# Nanobody variants against a bacterial BrnT family toxin

Target, a BrnT family toxin: MIENGYIDFEWDECKAAINAEKHGVSFEAAADAFSDPYARVVPNGKHSDYEERFFLIGMDLESRVLTVCHCERRGGSTIRIISARKSTRTEEREYWRYRNE

Starting nanobody (numbered sequentially, as is the target): AVQLQASGGGFVQPGGSLRLSCAASGFTSILMPLGWFRQAPGKEREFVSAIKGFNGITYYADSVKGRFTISRDNSKNTVYLQMNSLRAEDTATYYCAASQGQLPRPSDFVYWGQGTQVTVSS

Co-folded model of the target and the binder:
Amino acid sequence: MIENGYIDFEWDECKAAINAEKHGVSFEAAADAFSDPYARVVPNGKHSDYEERFFLIGMDLESRVLTVCHCERRGGSTIRIISARKSTRTEEREYWRYRNE
Amino acid sequence: AVQLQASGGGFVQPGGSLRLSCAASGFTSILMPLGWFRQAPGKEREFVSAIKGFNGITYYADSVKGRFTISRDNSKNTVYLQMNSLRAEDTATYYCAASQGQLPRPSDFVYWGQGTQVTVSS
Repeated sequence: MIENGYIDFEWDECKAAINAEKHGVSFEAAADAFSDPYARVVPNGKHSDYEERFFLIGMDLESRVLTVCHCERRGGSTIRIISARKSTRTEEREYWRYRNE
Repeated sequence: AVQLQASGGGFVQPGGSLRLSCAASGFTSILMPLGWFRQAPGKEREFVSAIKGFNGITYYADSVKGRFTISRDNSKNTVYLQMNSLRAEDTATYYCAASQGQLPRPSDFVYWGQGTQVTVSS
């Protein structure tokens, strides 16, 4: 009967800097979106040959709906953030539809 | 694809105990809540219990609170349901499921395992 504790986050600092410049989203903000109780996780089958990747669609602390590409390491105890951006209008609409159900 | 393998069902007398297990594999995320539903013949499937992997918050249907305990081993991506003080009305096929969302809404459970039969009878 084991309950996992807290999940650690990791990322490549160079990729975080490029992502912040390109998308205006820090990986710190992306990590905060993982605490959104209305966030959803969708598998990304495109990368199944190398590692399993997922999209999290969730709100950061600045009330932006983000789409965060990530994978899991160390049996799921670590989330590696790969990229993060503001969600598209379609993704945001789906987020609000789900949240308002 | 997400695959869920449930086991541990069986026959037990009232007041007895069983422990169900469900191993999740494939594109399963620690962020996907895992849960249990059950369906008795002629009845609609009903929510039993769920647990979030990230922070371990648990949810229970009122009919099982105090008797059933859900737990999760994230290193094995396995969820367990300890069922104590079993009653005849707990007889059902029990299904393990995984959710896309963080809330235990039945509609968010979109990945389903094969059921395991639990029979509680004298």

All structures and binding effects described here are computed, and none is measured.

## CDR2 and CDR3

Round 1 makes K52→N + N55→D in the binder's CDR2, and predicted binding is about the same. Position 52 has no steady partner as either lysine or asparagine, while position 55 trades a faint touch on target E3 for one on target I2. Some packing appears elsewhere, including binder L31 against target H70, without a net benefit. The starting design remains the incumbent, the best design so far.

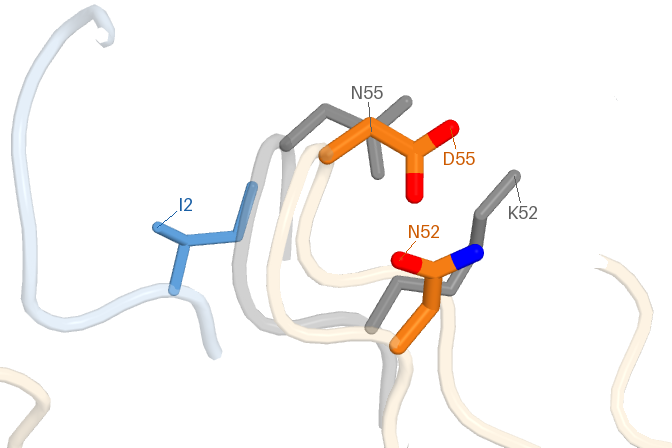
Binder K52→N + N55→D near target I2, with old side chains in gray, new ones in orange and target residues in blue. Only one of the repeated predictions is pictured each time, with dashes for its possible hydrogen bonds; the text goes by what most predictions agree on, which may be fewer bonds.

Round 2 tries S107→I + Y111→V in CDR3, and the modelled interaction holds level. Isoleucine grazes target E101 just as serine does, and valine gives up the tyrosine's marginal contact with target P43. Binder M32 also loses its packing on that proline. Both replaced residues seem too peripheral for these hydrophobic side chains to matter, and neither replacement is kept.

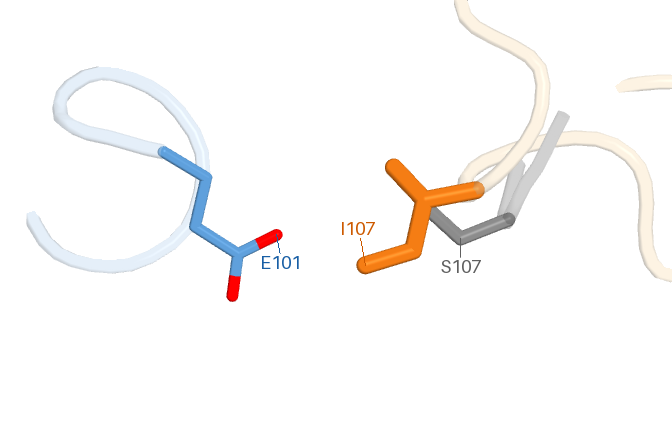
Binder S107→I beside target E101.

Round 3 pairs T28→V in CDR1 with Q100→N in CDR3, and the variant ties with the incumbent, which stays. Position 28 still only brushes target F54 and E72. Position 100 keeps its hydrogen bond to V41, in a target strand. That bond joins backbone to backbone, which probably explains why a shorter side chain is tolerated.

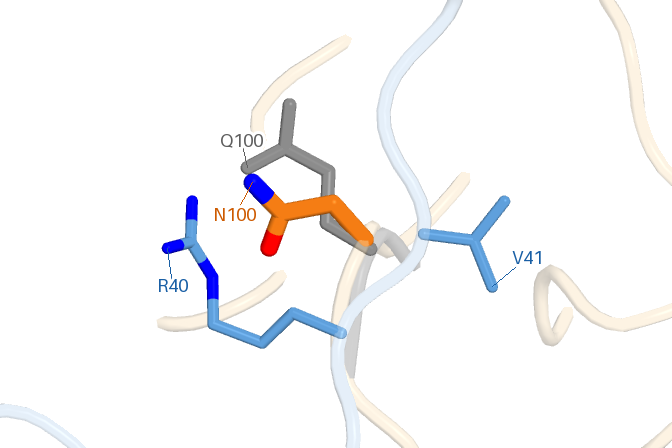
Binder Q100→N with target R40 and V41.

Round 4 makes S107→K alone, with no real change in predicted affinity. Lysine reaches target E101, lying against it and forming a salt bridge where serine hardly makes contact, and binder L103 gains packing on target P37. An exposed ion pair often does little more than repay the cost of displacing water, which may be the case here. The incumbent stands.

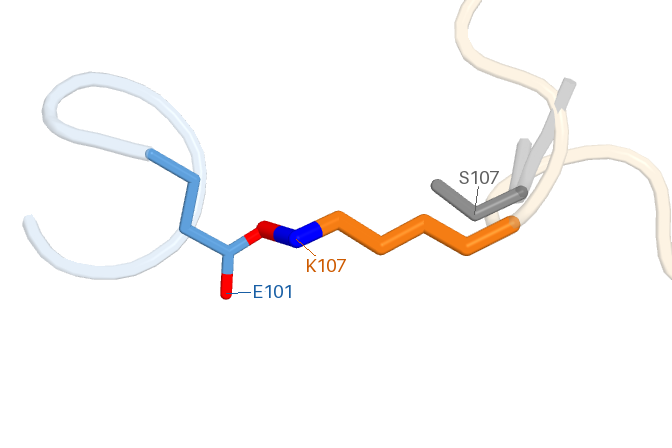
Binder S107→K beside target E101.

## CDR1 and the neighbouring loops

Round 5 introduces T28→D + G101→A, in CDR1 and CDR3, and the variant is expected to be a weaker binder. In the incumbent, T28 lightly touches target F54 and E72, and G101 lies close to target A39, R40 and Y98. The variant cannot be placed reliably, so explanations are tentative. Aspartate may repel target E72, or the added methyl group may crowd CDR3. The pair is dropped.

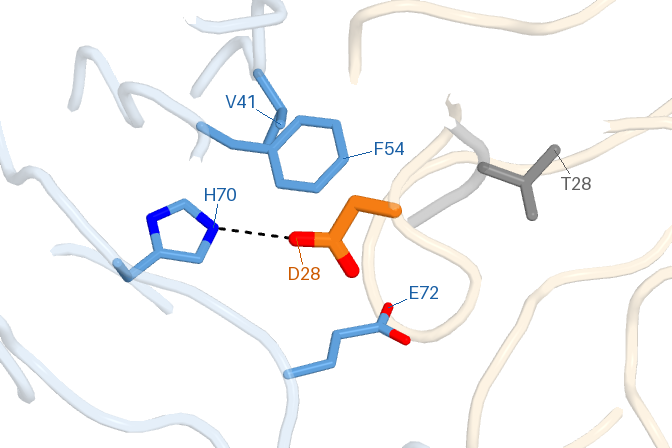
Binder T28→D with target V41, F54, H70 and E72.

Round 6 makes L31→G in CDR1, which is predicted to diminish binding. The leucine rests against target F34 and V41, a hydrophobic patch spanning a helix and a strand. Glycine removes that side chain and loosens the backbone, and no dependable bound arrangement emerges. Since this replacement comes alone, it suggests that L31 is an anchor, and the leucine is retained.

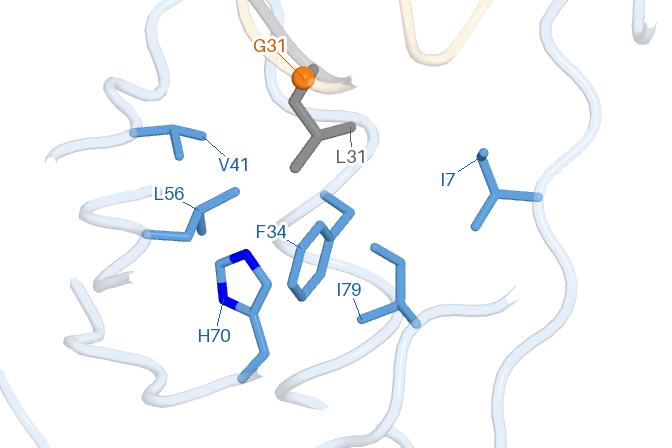
Binder L31→G among target I7, F34, V41, L56, H70 and I79.

Round 7 combines N55→D + S107→R, in CDR2 and CDR3, and is equivalent to the incumbent by the score. The aspartate merely skims target G5. Arginine forms a salt bridge with target E101 but also brings its positive charge near target R97, so attraction and repulsion may offset each other. Neither replacement goes forward.

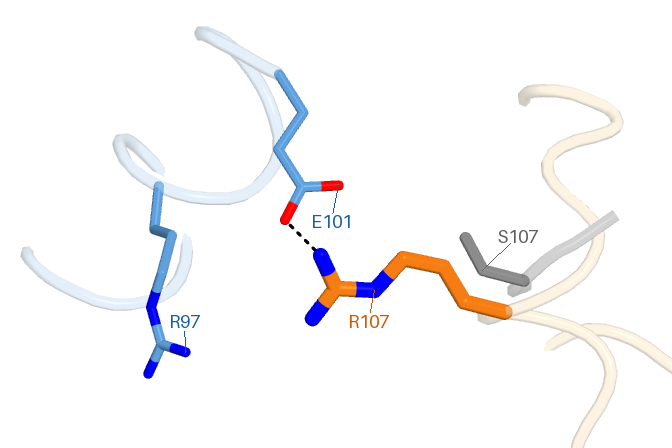
Binder S107→R with target R97 and E101.

Round 8 puts S29→L + M32→L into CDR1, and the modelled interaction gets much weaker. In the incumbent, S29 sits against target F54 and hydrogen-bonds to target E72, while M32 covers target V41 and P43. The variant's placement is uncertain. Leucine cannot supply the serine's hydroxyl, and its branched shape may fit poorly where flexible methionine lies. Either could be responsible, and both are discarded.

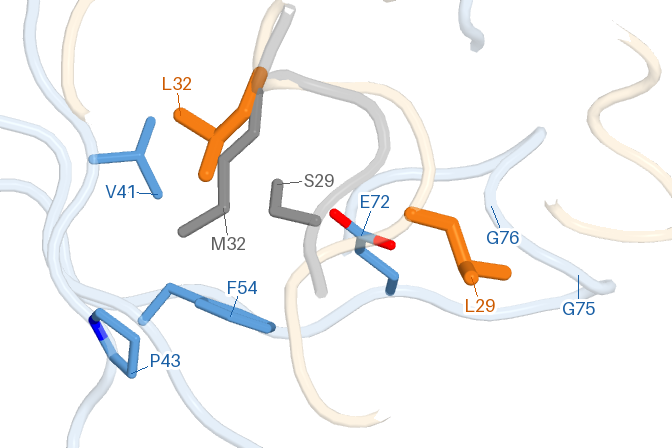
Binder S29→L + M32→L laid onto the earlier design's pose, with target V41, P43, F54 and E72.

Round 9 tests G26→N in CDR1, and predicted binding is essentially unchanged. Glycine has no steady contact, and asparagine only just reaches target E52. The position appears to lie on the rim, with room for a side chain but little for it to do. The incumbent is unchanged.

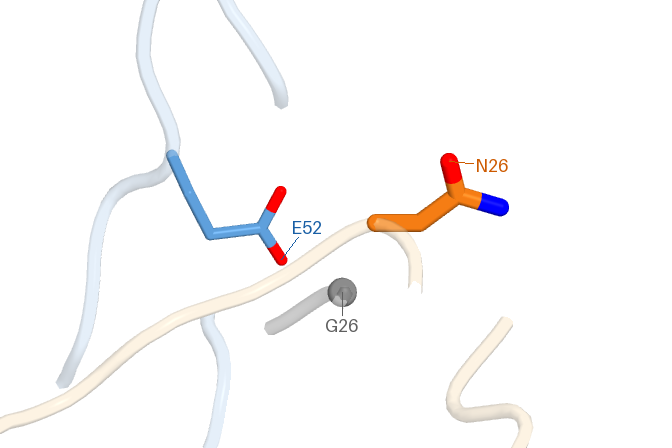
Binder G26→N near target E52.

Round 10 makes T28→F + S29→Q, and the variant is predicted to bind more weakly. Both CDR1 side chains grow next to target F54 and E72, and the resulting complex is too uncertain for its contacts to be read. Glutamine can form hydrogen bonds but may be too long to reproduce the serine's, and the phenylalanine could add crowding. The starting design is still the incumbent.

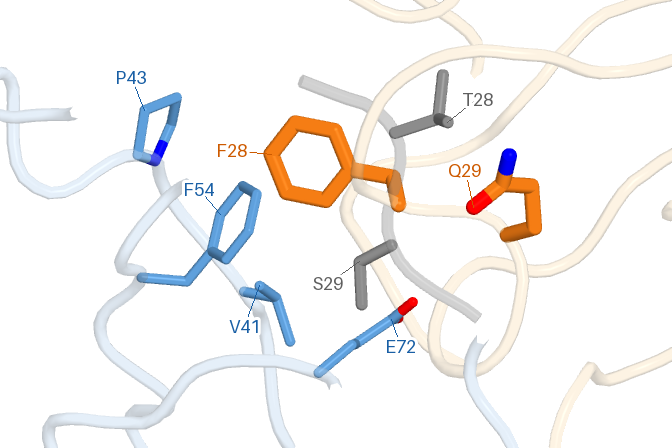
Binder T28→F + S29→Q with target V41, P43, F54 and E72.

## The surface around target A39 and Y98

Round 11 brings K52→N + Q102→M, in CDR2 and CDR3, and the variant is predicted to bind more tightly. Where Q102 leans on target P37, M102 lies against target A39 and makes a backbone-to-backbone hydrogen bond with it. N52 only grazes target I2. Elsewhere, binder L31 gains target H70 and binder F54 gains target F9 and F34, while binder M32 leaves target P43. The contacts point toward position 102, though this round cannot separate the replacements. Both enter the new incumbent.

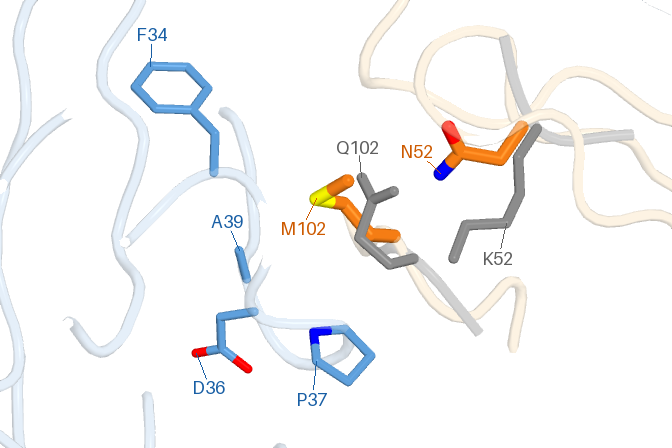
Binder K52→N + Q102→M with target F34, D36, P37 and A39.

Round 12 adds S107→K + D108→Y in CDR3, and the modelled interaction gets stronger. In the incumbent, D108 forms a salt bridge with target R40 and rests on target Y98. Tyrosine gives up the ion pair and packs against both, as suits a broad ring beside an arginine and another aromatic. K107 lies along target E101, and the backbone of binder M102 gains a hydrogen bond to target Y98. Binder R105 loses its salt bridge to target E101, and binder Q100 its hydrogen bond to target R40.

Because S107→K alone is neutral in round 4, tyrosine is the likelier contributor, although the background differs. Both replacements are carried forward.

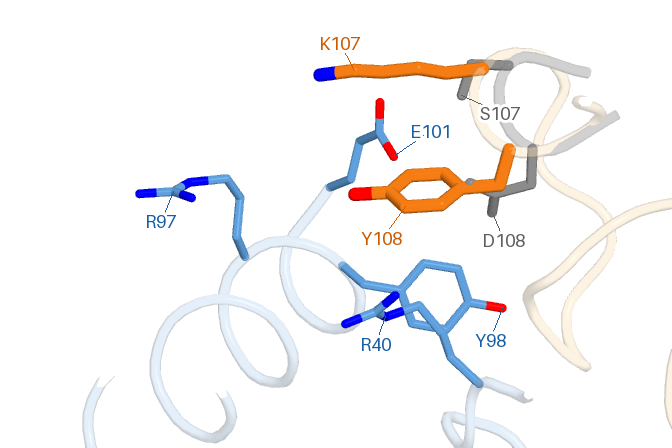
Binder S107→K + D108→Y with target R40, R97, Y98 and E101.

Round 13 makes the reversion M102→Q, which is inferior by the score. Glutamine keeps the packing on target A39 and the backbone hydrogen bonds to target A39 and Y98, so the contacts do not explain the loss. The single replacement does indicate that methionine itself matters, perhaps because a nonpolar side chain is easier to bury here than an amide. M102 stays.

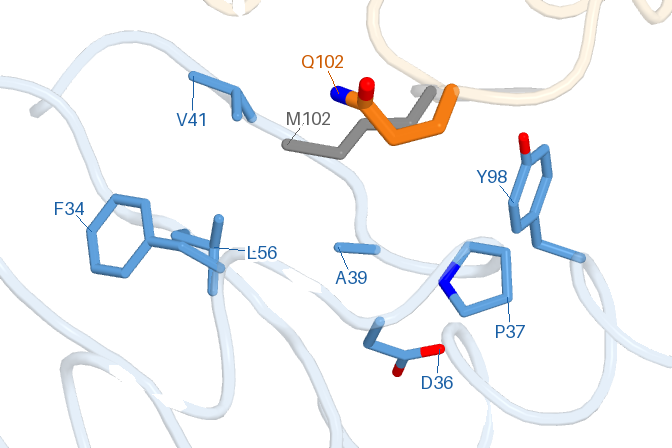
Binder M102→Q among target F34, P37, A39, V41, L56 and Y98.

## The CDR1 and CDR2 flanks

Round 14 tries G26→K + F27→Y in CDR1, and expected affinity stays about level. Lysine now packs against target E52. Tyrosine also lies on that glutamate but lacks the backbone hydrogen bond that F27 makes to it, as well as the contact with target H47. Binder Q100 regains its hydrogen bond to target R40. Gains and losses plausibly cancel, and the incumbent holds.

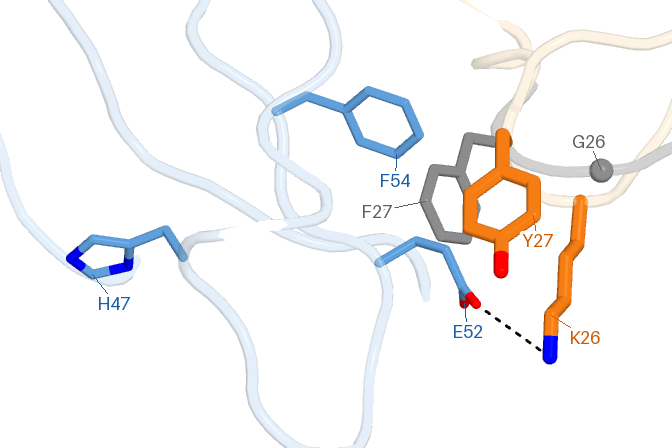
Binder G26→K + F27→Y with target H47, E52 and F54.

Round 15 makes G53→M in CDR2, giving what is expected to be a weaker binder. Glycine lightly touches target I2, whereas methionine finds no steady partner. The adjacent binder F54 loses target F34 and I79 while picking up target G5, and binder I30 loses target I7. Glycine may permit a loop shape that a larger residue disturbs, and it is retained.

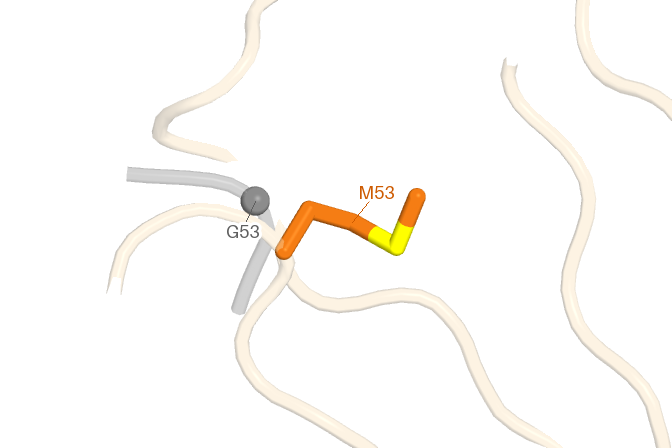
Binder G53→M, with no target residue close enough to be drawn.

Round 16 combines F54→L + Q100→Y, in CDR2 and CDR3, and is predicted to diminish binding greatly. Binder F54 nestles among target I7, F9, F34 and I79, of which leucine keeps only F34. Y100 preserves the backbone bond to target V41 and adds packing on target V42 and P43. In CDR1, however, I30 loses target I7 and M32 loses target F54. The cost could come from the leucine's fit, from the bulky tyrosine shifting nearby loops, or from both. Neither is kept.

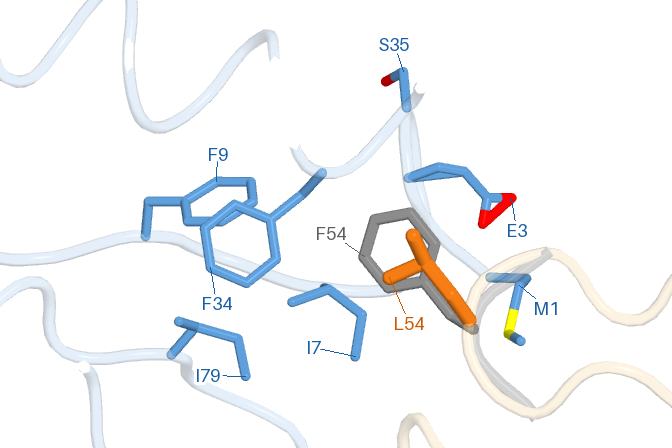
Binder F54→L with target residues including I7, F9, F34 and I79.

Round 17 tests T28→I in CDR1, and the variant is superior by the score. Threonine skims target E52, F54 and E72, while isoleucine has no steady target contact. Binder Q100 gains packing on target V42, but binder I30 and F54 lose target I7 and I79, respectively. These contacts do not account for the gain, and an effect on the shape of CDR1 is only a possibility. This variant becomes the incumbent.

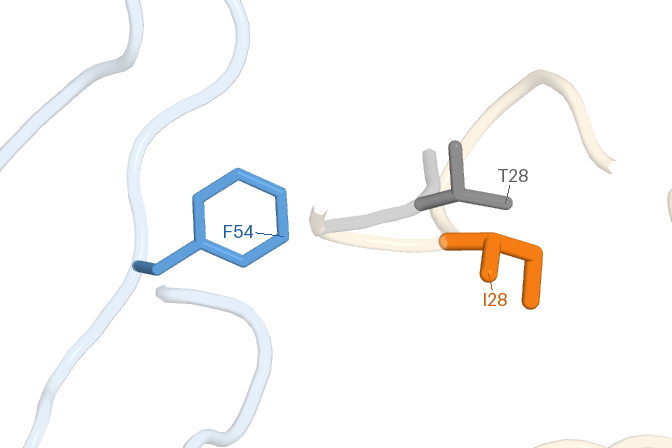
Binder T28→I near target F54.

Round 18 places N52→W + G56→P in CDR2, and the modelled interaction gets weaker. Both original residues lie at the edge of target I2. Tryptophan reaches target P37, proline has no lasting contact, and binder F54 comes away from target F34. The large ring or the constrained proline backbone may distort the loop, and the pair is set aside.

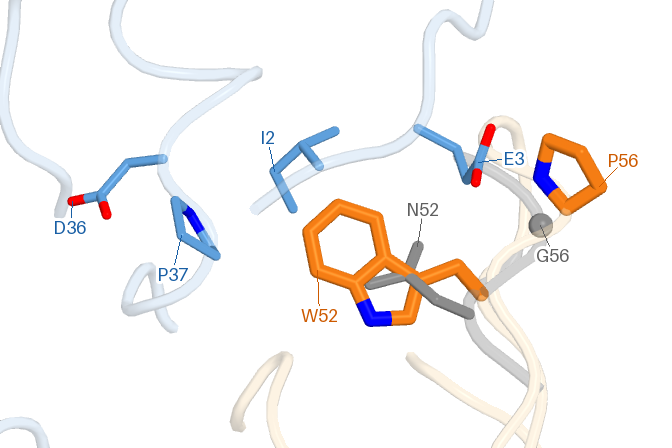
Binder N52→W + G56→P with target I2, E3, D36 and P37.

Round 19 makes F54→N in the binder's CDR2, and predicted binding is about equal to the incumbent's. The ring's packing on target I7 and F34 gives way to a hydrogen bond with the backbone of target F34, which may compensate. An aromatic residue thus seems dispensable here, so loss of the ring alone is an unlikely explanation for round 16. The incumbent keeps its phenylalanine.

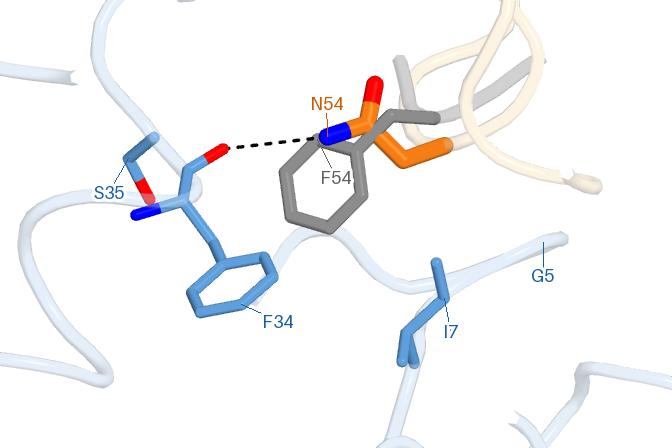
Binder F54→N with target G5, I7, F34 and S35.

## The interface as a whole

The best design is the incumbent from round 17, carrying T28→I + K52→N + Q102→M + S107→K + D108→Y. It is predicted to bind far more tightly than the start, and its interface is modelled with confidence.

Its sequence: AVQLQASGGGFVQPGGSLRLSCAASGFISILMPLGWFRQAPGKEREFVSAINGFNGITYYADSVKGRFTISRDNSKNTVYLQMNSLRAEDTATYYCAASQGMLPRPKYFVYWGQGTQVTVSS

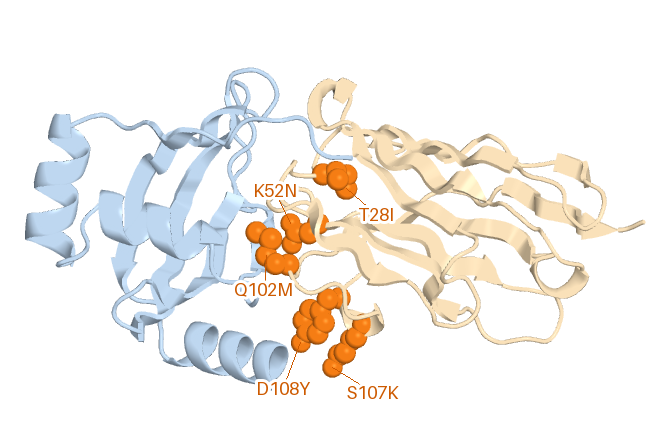
The whole final complex, with the target in pale blue, the binder in pale orange and side chains that differ from the start as orange spheres.

In CDR1, the predictions favor hydrophobic side chains alongside a small polar one. Binder L31 lies on target F34, V41 and I79, and binder M32 on target V41 and F54, while binder S29 and the backbone of I30 hydrogen-bond to target E72. The case for L31 is the most direct, since positions 29 and 32 change only in paired replacements. Isoleucine is favored over threonine at 28, for no evident contact reason.

In CDR3, they favor a backbone that pairs with target V41 and A39 through binder positions 100 and 102. Glutamine or asparagine serves at 100, and methionine is preferred to glutamine at 102. Target Y98 takes hydrogen bonds from binder M102, L103 and R105, and a tyrosine at binder 108 probably helps by covering target R40 and Y98. In CDR2, position 53 favors glycine over methionine, while 54 can meet target F34 through either aromatic packing or a hydrogen bond.

Added charges at binder positions 26, 55 and 107 bring no clear predicted gain. The predictions argue against removing the side chain of binder L31 or enlarging G53. With less certainty about the individual cause, they also disfavor larger residues at binder 29, 100 and 101, aspartate or phenylalanine at 28, leucine at 32 or 54, and tryptophan at 52 together with proline at 56.